How do you grip a protein surface where oily side chains sit among acidic ones? A binder has to cover the first kind without stranding the second away from water or a polar partner. That is the problem posed by this site on a Streptomyces SUKH-4 immunity protein.

Target sequence: MLIRITPRQVVDSFGLTCVTYFPRSTGSHMRSEVAHFLSDVGLPESSFFSCRFDLEDESLERIDGRPTLKTAFEADGAECPPESEGWEILGVFNYATIAIDPSDGRIFSFPEGEENYTAMNADLSSFVHSFIVLEQGKSEYKGLPVDEGGERARVVEHARQQISEVDETPFADEDSEWSRLFEEIGFGMWG

The starting design is an 83-residue minibinder that meets the target with two helices and the loop between them.

Starting sequence: SERLEYIERQLEETLKMLEKKGKMLEKAIERYEDMLEGGKRPRENKKLQLKQSAEYIEALIISIERNERRVEEYERERERERQ

The predicted pose of the binder on its target:
């Protein structure tokens, strides 16, 4: 993992009711380090990302693993890129389905209505770190005007730097969800 | 005057942002509608996508409305400076 993230850090940043833990599953082919992170540290629910498995109350049975990306694409009548067929869904970021390669823990986004997918983070620790940084910056940028003073732009740039010093993947591609989100915040979207 | 030039620059930039955000809104609405009509078998993630897409559209509408108010404010300031 690129950075150490403790379960306490996630809970402190988002609140216990906003952290999703993933039980280890016999149906998943994740590396043990990745599976441990998902079961012990969890993923945050935020304004931009929801990873909840809404377990149906009518269903008395739980699905221990997440569906593969291939299964989700087939359900929509779409073709899954061959290299990504075994990747597992973590949740939704705005328009994008977020998947993880279980073999190495790389995080990818599949935005609805787009032909290509992009890398988001090199691993889960960077992914969660990025949400922690963003959540901390939220109280600073919300309400700041987009003007020549540039205070909002400075808050956004500082958060970008904190994320980039851990992992260069989030902002390597202008079309990544992180790049798009930070541009949106910079020109006054999201508060 | 320097004040008038500043106001006109801010107005131009805000109008450019409105145009960009308008195109983003059209794309966001189209994506949302495609999700509603394509694939009538809801999955857990599809429901979340629809919810988050609606929130995205709302956030974008709010941002557009803020820019529209700023255009009106700069237009009033420009009129005052010209008098």
């Amino acid at each position: 993992m690129l950075i150490r993230i403790t379960p306490r850090q996630v809970v402190d940043s988002f609140g216990l009711t906003c952290v999703t833990y993933f039980p280890r599953s016999t149906g998943s082919h994740m590396r043990s380090e990745v599976a441990h992170f998902l079961s012990d540290v969890g993923l945050p629910e935020s304004s931009f990302f929801s990873c909840r498995f809404d377990l149906e109350d009518e269903s008395l049975e739980r699905i221990d693993g997440r569906p593969t990306l291939k299964t989700a694409f087939e359900a929509d009548g779409a073709e899954c890129p061959p290299e990504s067929e075994g990747w597992e869904i973590l949740g939704v970021f705005n328009y994008a389905t977020i998947a993880i390669d279980p073999s190495d823990g790389r995080i990818f986004s599949f935005p609805e209505g787009e032909e290509n997918y992009t890398a988001m983070n090199a691993d889960l620790s960077s992914f969660v770190h990025s949400f922690i940084v963003l959540e901390q910056g939220k109280s600073e940028y919300k309400g700041l005007p987009v003007d020549e003073g540039g205070e909002r732009a400075r808050v956004v740039e500082h958060a970008r730097q904190q994320i980039s010093e851990v992992d260069e993947t989030p902002f390597a591609d202008e079309d990544s969800e992180w790049s798009r989100l930070f541009e949106e915040i910079g020109f006054g979207m999201w508060g | 005057s320097e004040r008038l030039e500043y106001i006109e620059r801010q107005l131009e930039e805000t109008l450019k942002m409105l145009e960009k955000k308008g195109k983003m809104l059209e794309k966001a609405i189209e994506r949302y509608e495609d999700m509603l009509e394509g694939g009538k078998r809801p999955r857990e993630n599809k429901k979340l996508q629809l919810k988050q897409s609606a929130e995205y559209i709302e956030a974008l509408i709010i941002s557009i409305e803020r820019n529209e108010r700023r255009v009106e404010e700069y237009e009033r300031e420009r009129e005052r400076e010209r008098q």

Every structure and outcome here is computed rather than measured, with each effect judged by comparing predicted interfaces. Each round makes its substitutions in the binder, working from the best design so far.

## Round 1: Met17Ile + Glu44Tyr

Does Met17Ile + Glu44Tyr raise predicted binding?

Result: It does, and both substitutions carry forward. In the binder's loop, Glu44 rests against target Phe53, whereas Tyr44 lies against target Arg52 and Ile89, surfaces that plausibly suit an aromatic ring. Binder Arg41 and Pro42 also gain hydrogen bonds. On helix 1, Met17 only grazes target Phe187 and Ile17 has no steady partner, but neither substitution can be credited alone.

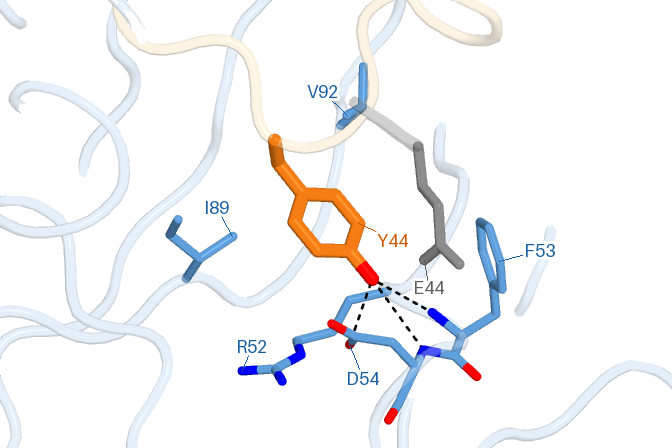
Glu44Tyr near target Arg52, Phe53 and Ile89, with the old binder laid onto the new pose (old side chain gray, new one orange, target residues blue). These views use one predicted model apiece and draw its polar contacts as dashes; the discussion ignores those that don't recur across predictions.

## Round 2: Lys20Gly + Leu60Ile

Should Lys20Gly + Leu60Ile count as a gain in binding?

Result: No, it loses predicted binding. On helix 1, Gly20 gives up lysine's salt bridge to target Glu183 and most of its contact with target Phe187. On helix 2, Ile60 still meets target Met189. Both new residues are poorer helix formers, so either could contribute.

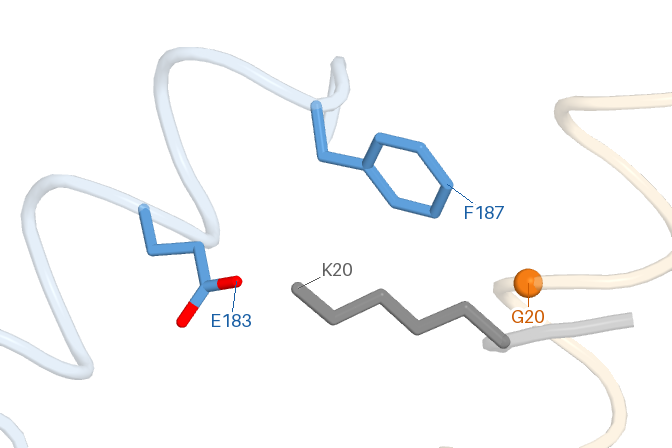
Lys20Gly beside target Glu183 and Phe187.

## Round 3: Met24Ser

Claim: Met24Ser improves on the best design so far. Agree or disagree?

Result: Disagree; it is predicted to bind worse. Met24, on helix 1, leans on target Phe187, while serine makes no lasting contact. It is probably too short and polar to cover the ring.

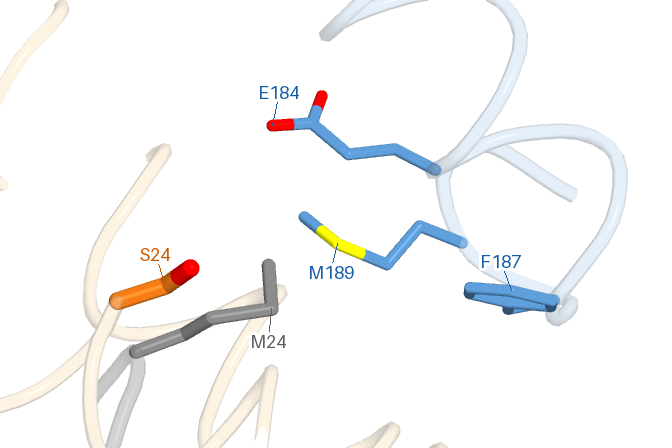
Met24Ser with target Glu184, Phe187 and Met189.

## Round 4: Tyr56Glu

Is the Tyr56Glu variant a stronger binder?

Result: No, it is predicted to be far weaker. Tyr56, on helix 2, nestles among target Tyr95, Glu184, Met189 and Trp190, and hydrogen-bonds to Glu184. The variant cannot be placed reliably on the target. A likely reason is that glutamate removes the ring and brings a negative charge next to another.

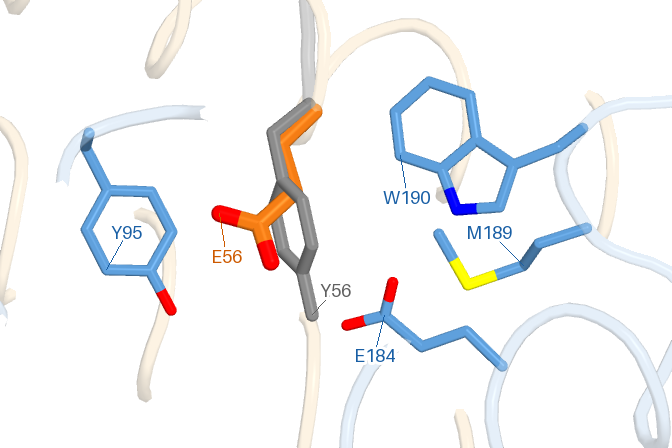
Tyr56Glu among target Tyr95, Glu184, Met189 and Trp190.

## Round 5: Lys21Leu

Does Lys21Leu raise predicted binding?

Result: It does, and Leu21 is kept. On helix 1, lysine touches target Phe187 and hydrogen-bonds to its backbone. Leucine gives up that bond but contacts both Phe187 and Met189, suggesting a better fit to this oily patch. Binder Ile17 now reaches Phe187 too, and binder Gln10 engages target Glu148.

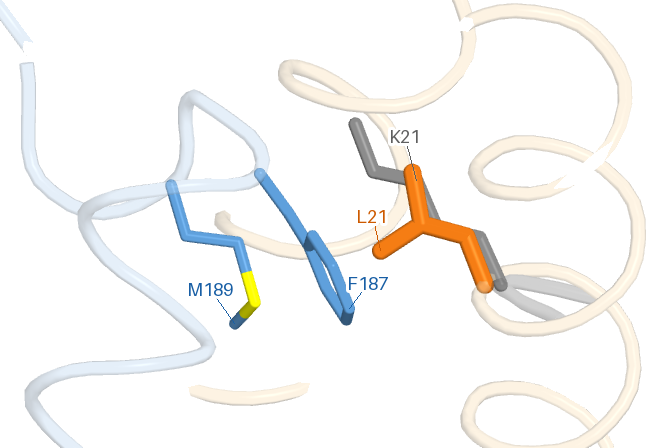
Lys21Leu beside target Phe187 and Met189.

## Round 6: Lys27Arg + Tyr44Glu

Should Lys27Arg + Tyr44Glu be considered a gain-of-binding variant?

Result: No, predicted binding falls sharply. Before the change, Lys27 on helix 1 pairs with target Glu114, and loop residue Tyr44 contacts target Arg52, Asp54 and Ile89. Afterward, no trustworthy pose emerges. Glutamate may be repelled by Asp54, but the starting design tolerates Glu44, so Arg27 may share the blame.

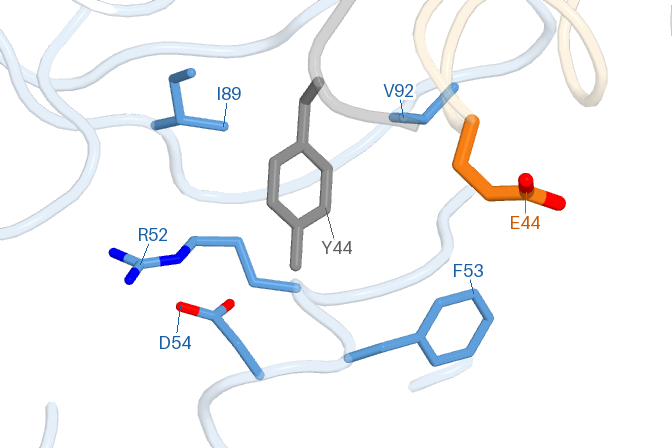
Tyr44Glu near target Arg52, Asp54 and Ile89, with the variant laid onto the earlier pose.

## Round 7: Lys40Arg

Claim: Lys40Arg makes a better binder. Agree or disagree?

Result: Disagree; predicted binding is about equal, so Lys40 stays. Either side chain at this loop position only brushes target Ala78 and Glu112, and the charge is unchanged.

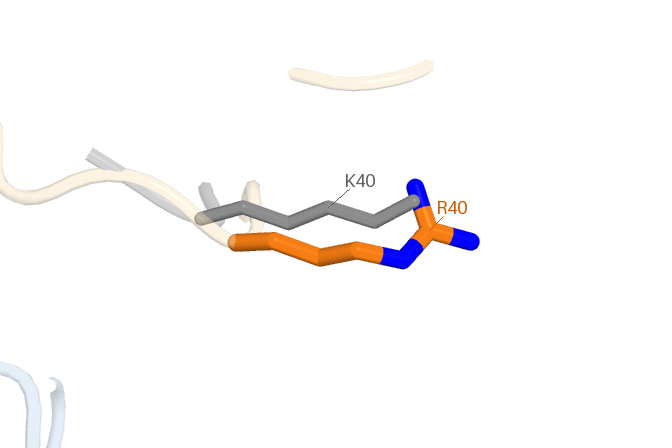
Lys40Arg, with no target residue near enough to draw.

## Round 8: Met24Leu

Is the Met24Leu variant stronger than the best design so far?

Result: No, it is modelled as weaker. Like serine, leucine loses methionine's steady contact with target Phe187. Being hydrophobic is apparently not enough here, and methionine's longer, unbranched chain may supply the necessary reach.

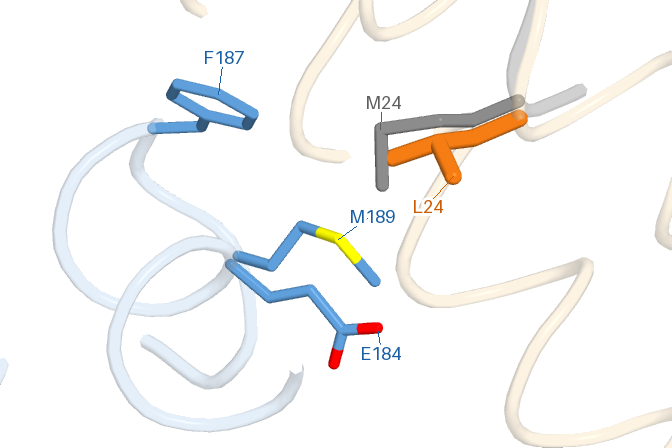
Met24Leu with target Glu184, Phe187 and Met189.

## Round 9: Arg31Lys

Does Arg31Lys raise predicted binding?

Result: It doesn't; it lowers it. Arg31, on helix 1, touches and hydrogen-bonds to target Tyr95 and Glu112. Lysine keeps Glu112 but loses Tyr95, and sits near the positive charge of target Arg180. It gains a salt bridge to target Glu114, though binder Lys27 loses its own. Arginine's flat guanidinium group probably suits the tyrosine better.

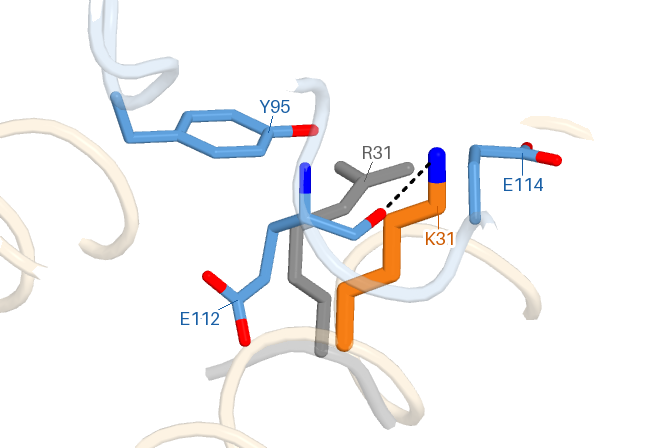
Arg31Lys with target Tyr95, Glu112 and Glu114.

## Round 10: Leu21Phe + Tyr44Met

Should Leu21Phe + Tyr44Met count as a gain?

Result: No, it loses predicted binding. Binder Phe21 retains leucine's partners, target Phe187 and Met189. Binder Met44 leaves tyrosine's partners, including the hydrogen bond to target Asp54, for the target's Leu60 and Pro67. Helix 1 also loses hold of target Glu148. Either substitution could be responsible.

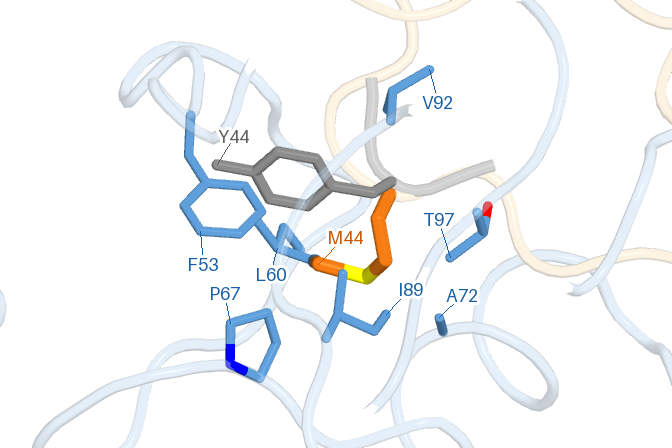
Tyr44Met near target Phe53, Leu60, Pro67 and Ile89.

## Round 11: Ser63Arg

Claim: Ser63Arg beats the best design so far. Agree or disagree?

Result: Disagree; it is predicted to bind far worse. Ser63, on helix 2, touches target Met189 and hydrogen-bonds to the backbone of target Phe187. Arginine keeps the Met189 contact but bonds to target Gly188 instead, while binder Gln10 and Arg43 lose hydrogen bonds. Its bulk may shift the binder, though the contacts do not fully explain so large a drop.

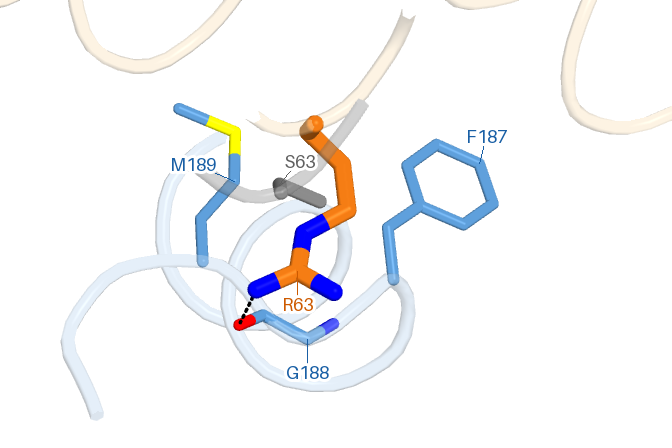
Ser63Arg beside target Phe187, Gly188 and Met189.

## Round 12: Arg70Lys

Is the Arg70Lys variant a stronger binder?

Result: No, it is expected to be weaker. Arg70, on helix 2, forms a salt bridge with target Asp147, whereas lysine bonds to the backbone of target Val146. Arginine's length and forked tip may be what let it reach the carboxylate.

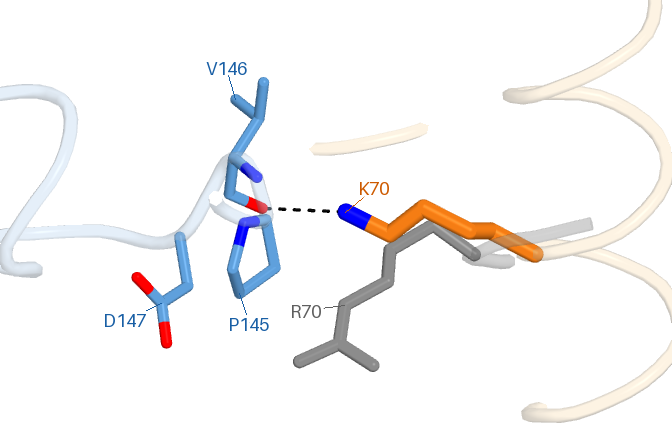
Arg70Lys near target Pro145, Val146 and Asp147.

## Round 13: Asn45Ser

Does Asn45Ser raise binding?

Result: It doesn't; predicted binding is flat, and Asn45 stays. This loop asparagine only skims target Phe53, so little seems to be lost when serine finds no steady partner.

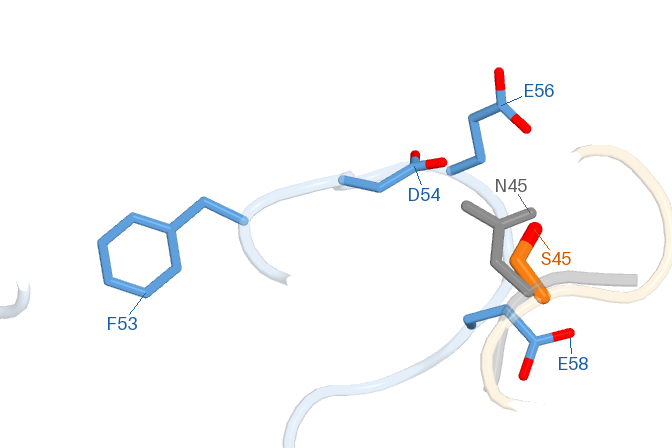
Asn45Ser near target Phe53, Asp54, Glu56 and Glu58.

## Round 14: Leu60Pro

Should Leu60Pro be considered a gain-of-binding variant?

Result: No, the predicted loss is large. Binder Leu60 sits against target Met189, and the proline variant has no dependable bound arrangement. Proline lacks the backbone NH that a helix relies on, so it probably distorts helix 2 as well as removing leucine's contact.

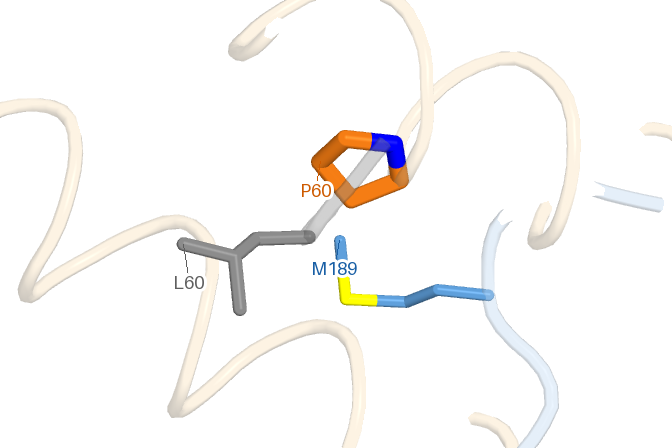
Leu60Pro beside target Met189.

## Round 15: Arg41Lys

Claim: Arg41Lys makes a better binder. Agree or disagree?

Result: Agree, it is predicted to bind better, and Lys41 is kept. In the loop, Arg41 lies along target Glu112, Glu114 and Glu115, while lysine forms a salt bridge with target Asp76 instead. Binder Arg43 gains contact with target Phe73 and a hydrogen bond from its backbone to Glu112, though binder Lys27 and Pro42 lose some contacts. The benefit may come from the whole loop settling differently.

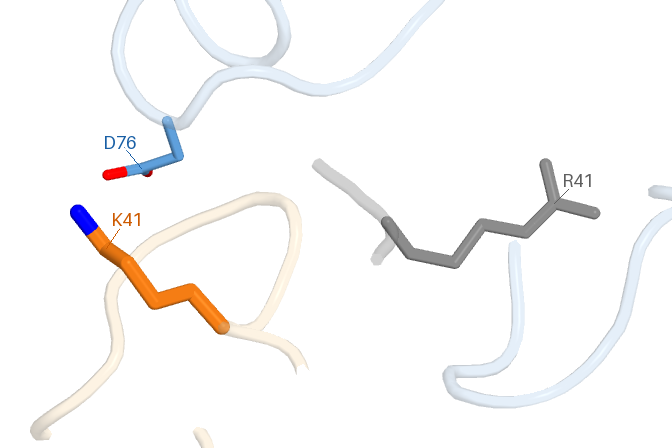
Arg41Lys and target Asp76, with the old binder laid onto the new pose.

## Round 16: Leu21Val

Is the Leu21Val variant stronger than the best design so far?

Result: No, it is predicted to be far weaker. Binder Leu21 spans target Phe187 and Met189, but with valine the binder's placement becomes uncertain. Valine is shorter and less at home in a helix, which may cost both reach and stability.

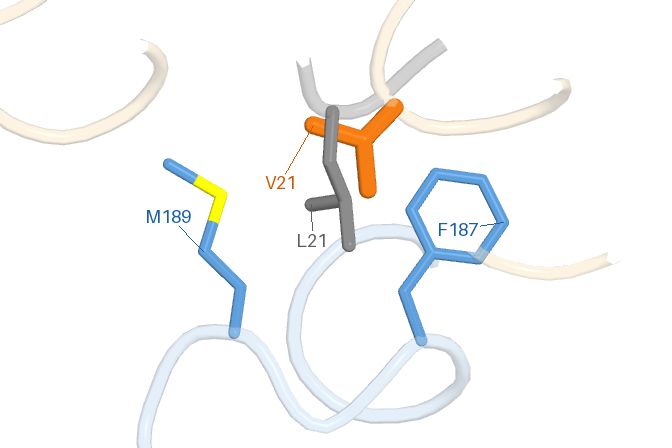
Leu21Val beside target Phe187 and Met189.

## What this target wants

The best design overall comes from round 15 and carries Met17Ile + Lys21Leu + Arg41Lys + Glu44Tyr. It is predicted to bind far better than the start, with a confidently modelled interface.

Final sequence: SERLEYIERQLEETLKILEKLGKMLEKAIERYEDMLEGGKKPRYNKKLQLKQSAEYIEALIISIERNERRVEEYERERERERQ

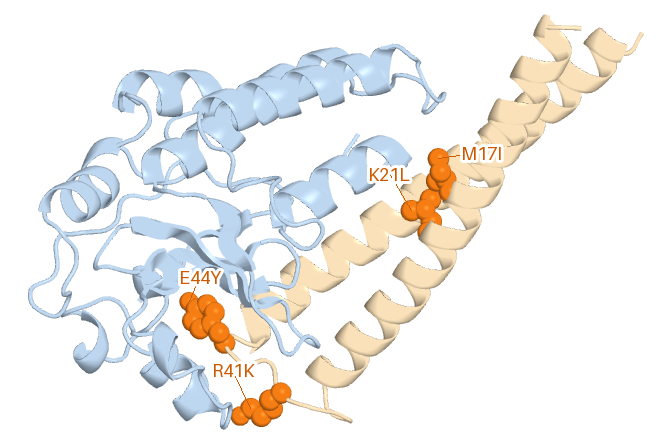
The final complex, with the target pale blue, the binder pale orange and side chains that differ from the start as orange spheres.

The predictions favor close hydrophobic coverage of target Phe187, Met189 and Trp190. On the binder, that means leucine at 21, methionine at 24, leucine at 60 and tyrosine at 56, where the hydroxyl can also bond to target Glu184. Nearby, small serine is preferred to arginine at binder position 63.

Around this core, they favor particular positive side chains: binder Arg31 against target Tyr95 and Glu112, binder Arg70 against target Asp147, and binder Lys41 against target Asp76. The binder's Ile17, Lys20, Lys27 and Tyr44 belong to the favored design too, though none is tested alone, while positions 40 and 45 tolerate the conservative changes tried.

The changes to avoid in the binder, by these predictions, are an acid at 56, proline at 60, a bulky arginine at 63 and shorter side chains at 21 or 24. Nor should lysine and arginine be treated as interchangeable where they engage the target, since shape appears to matter along with charge.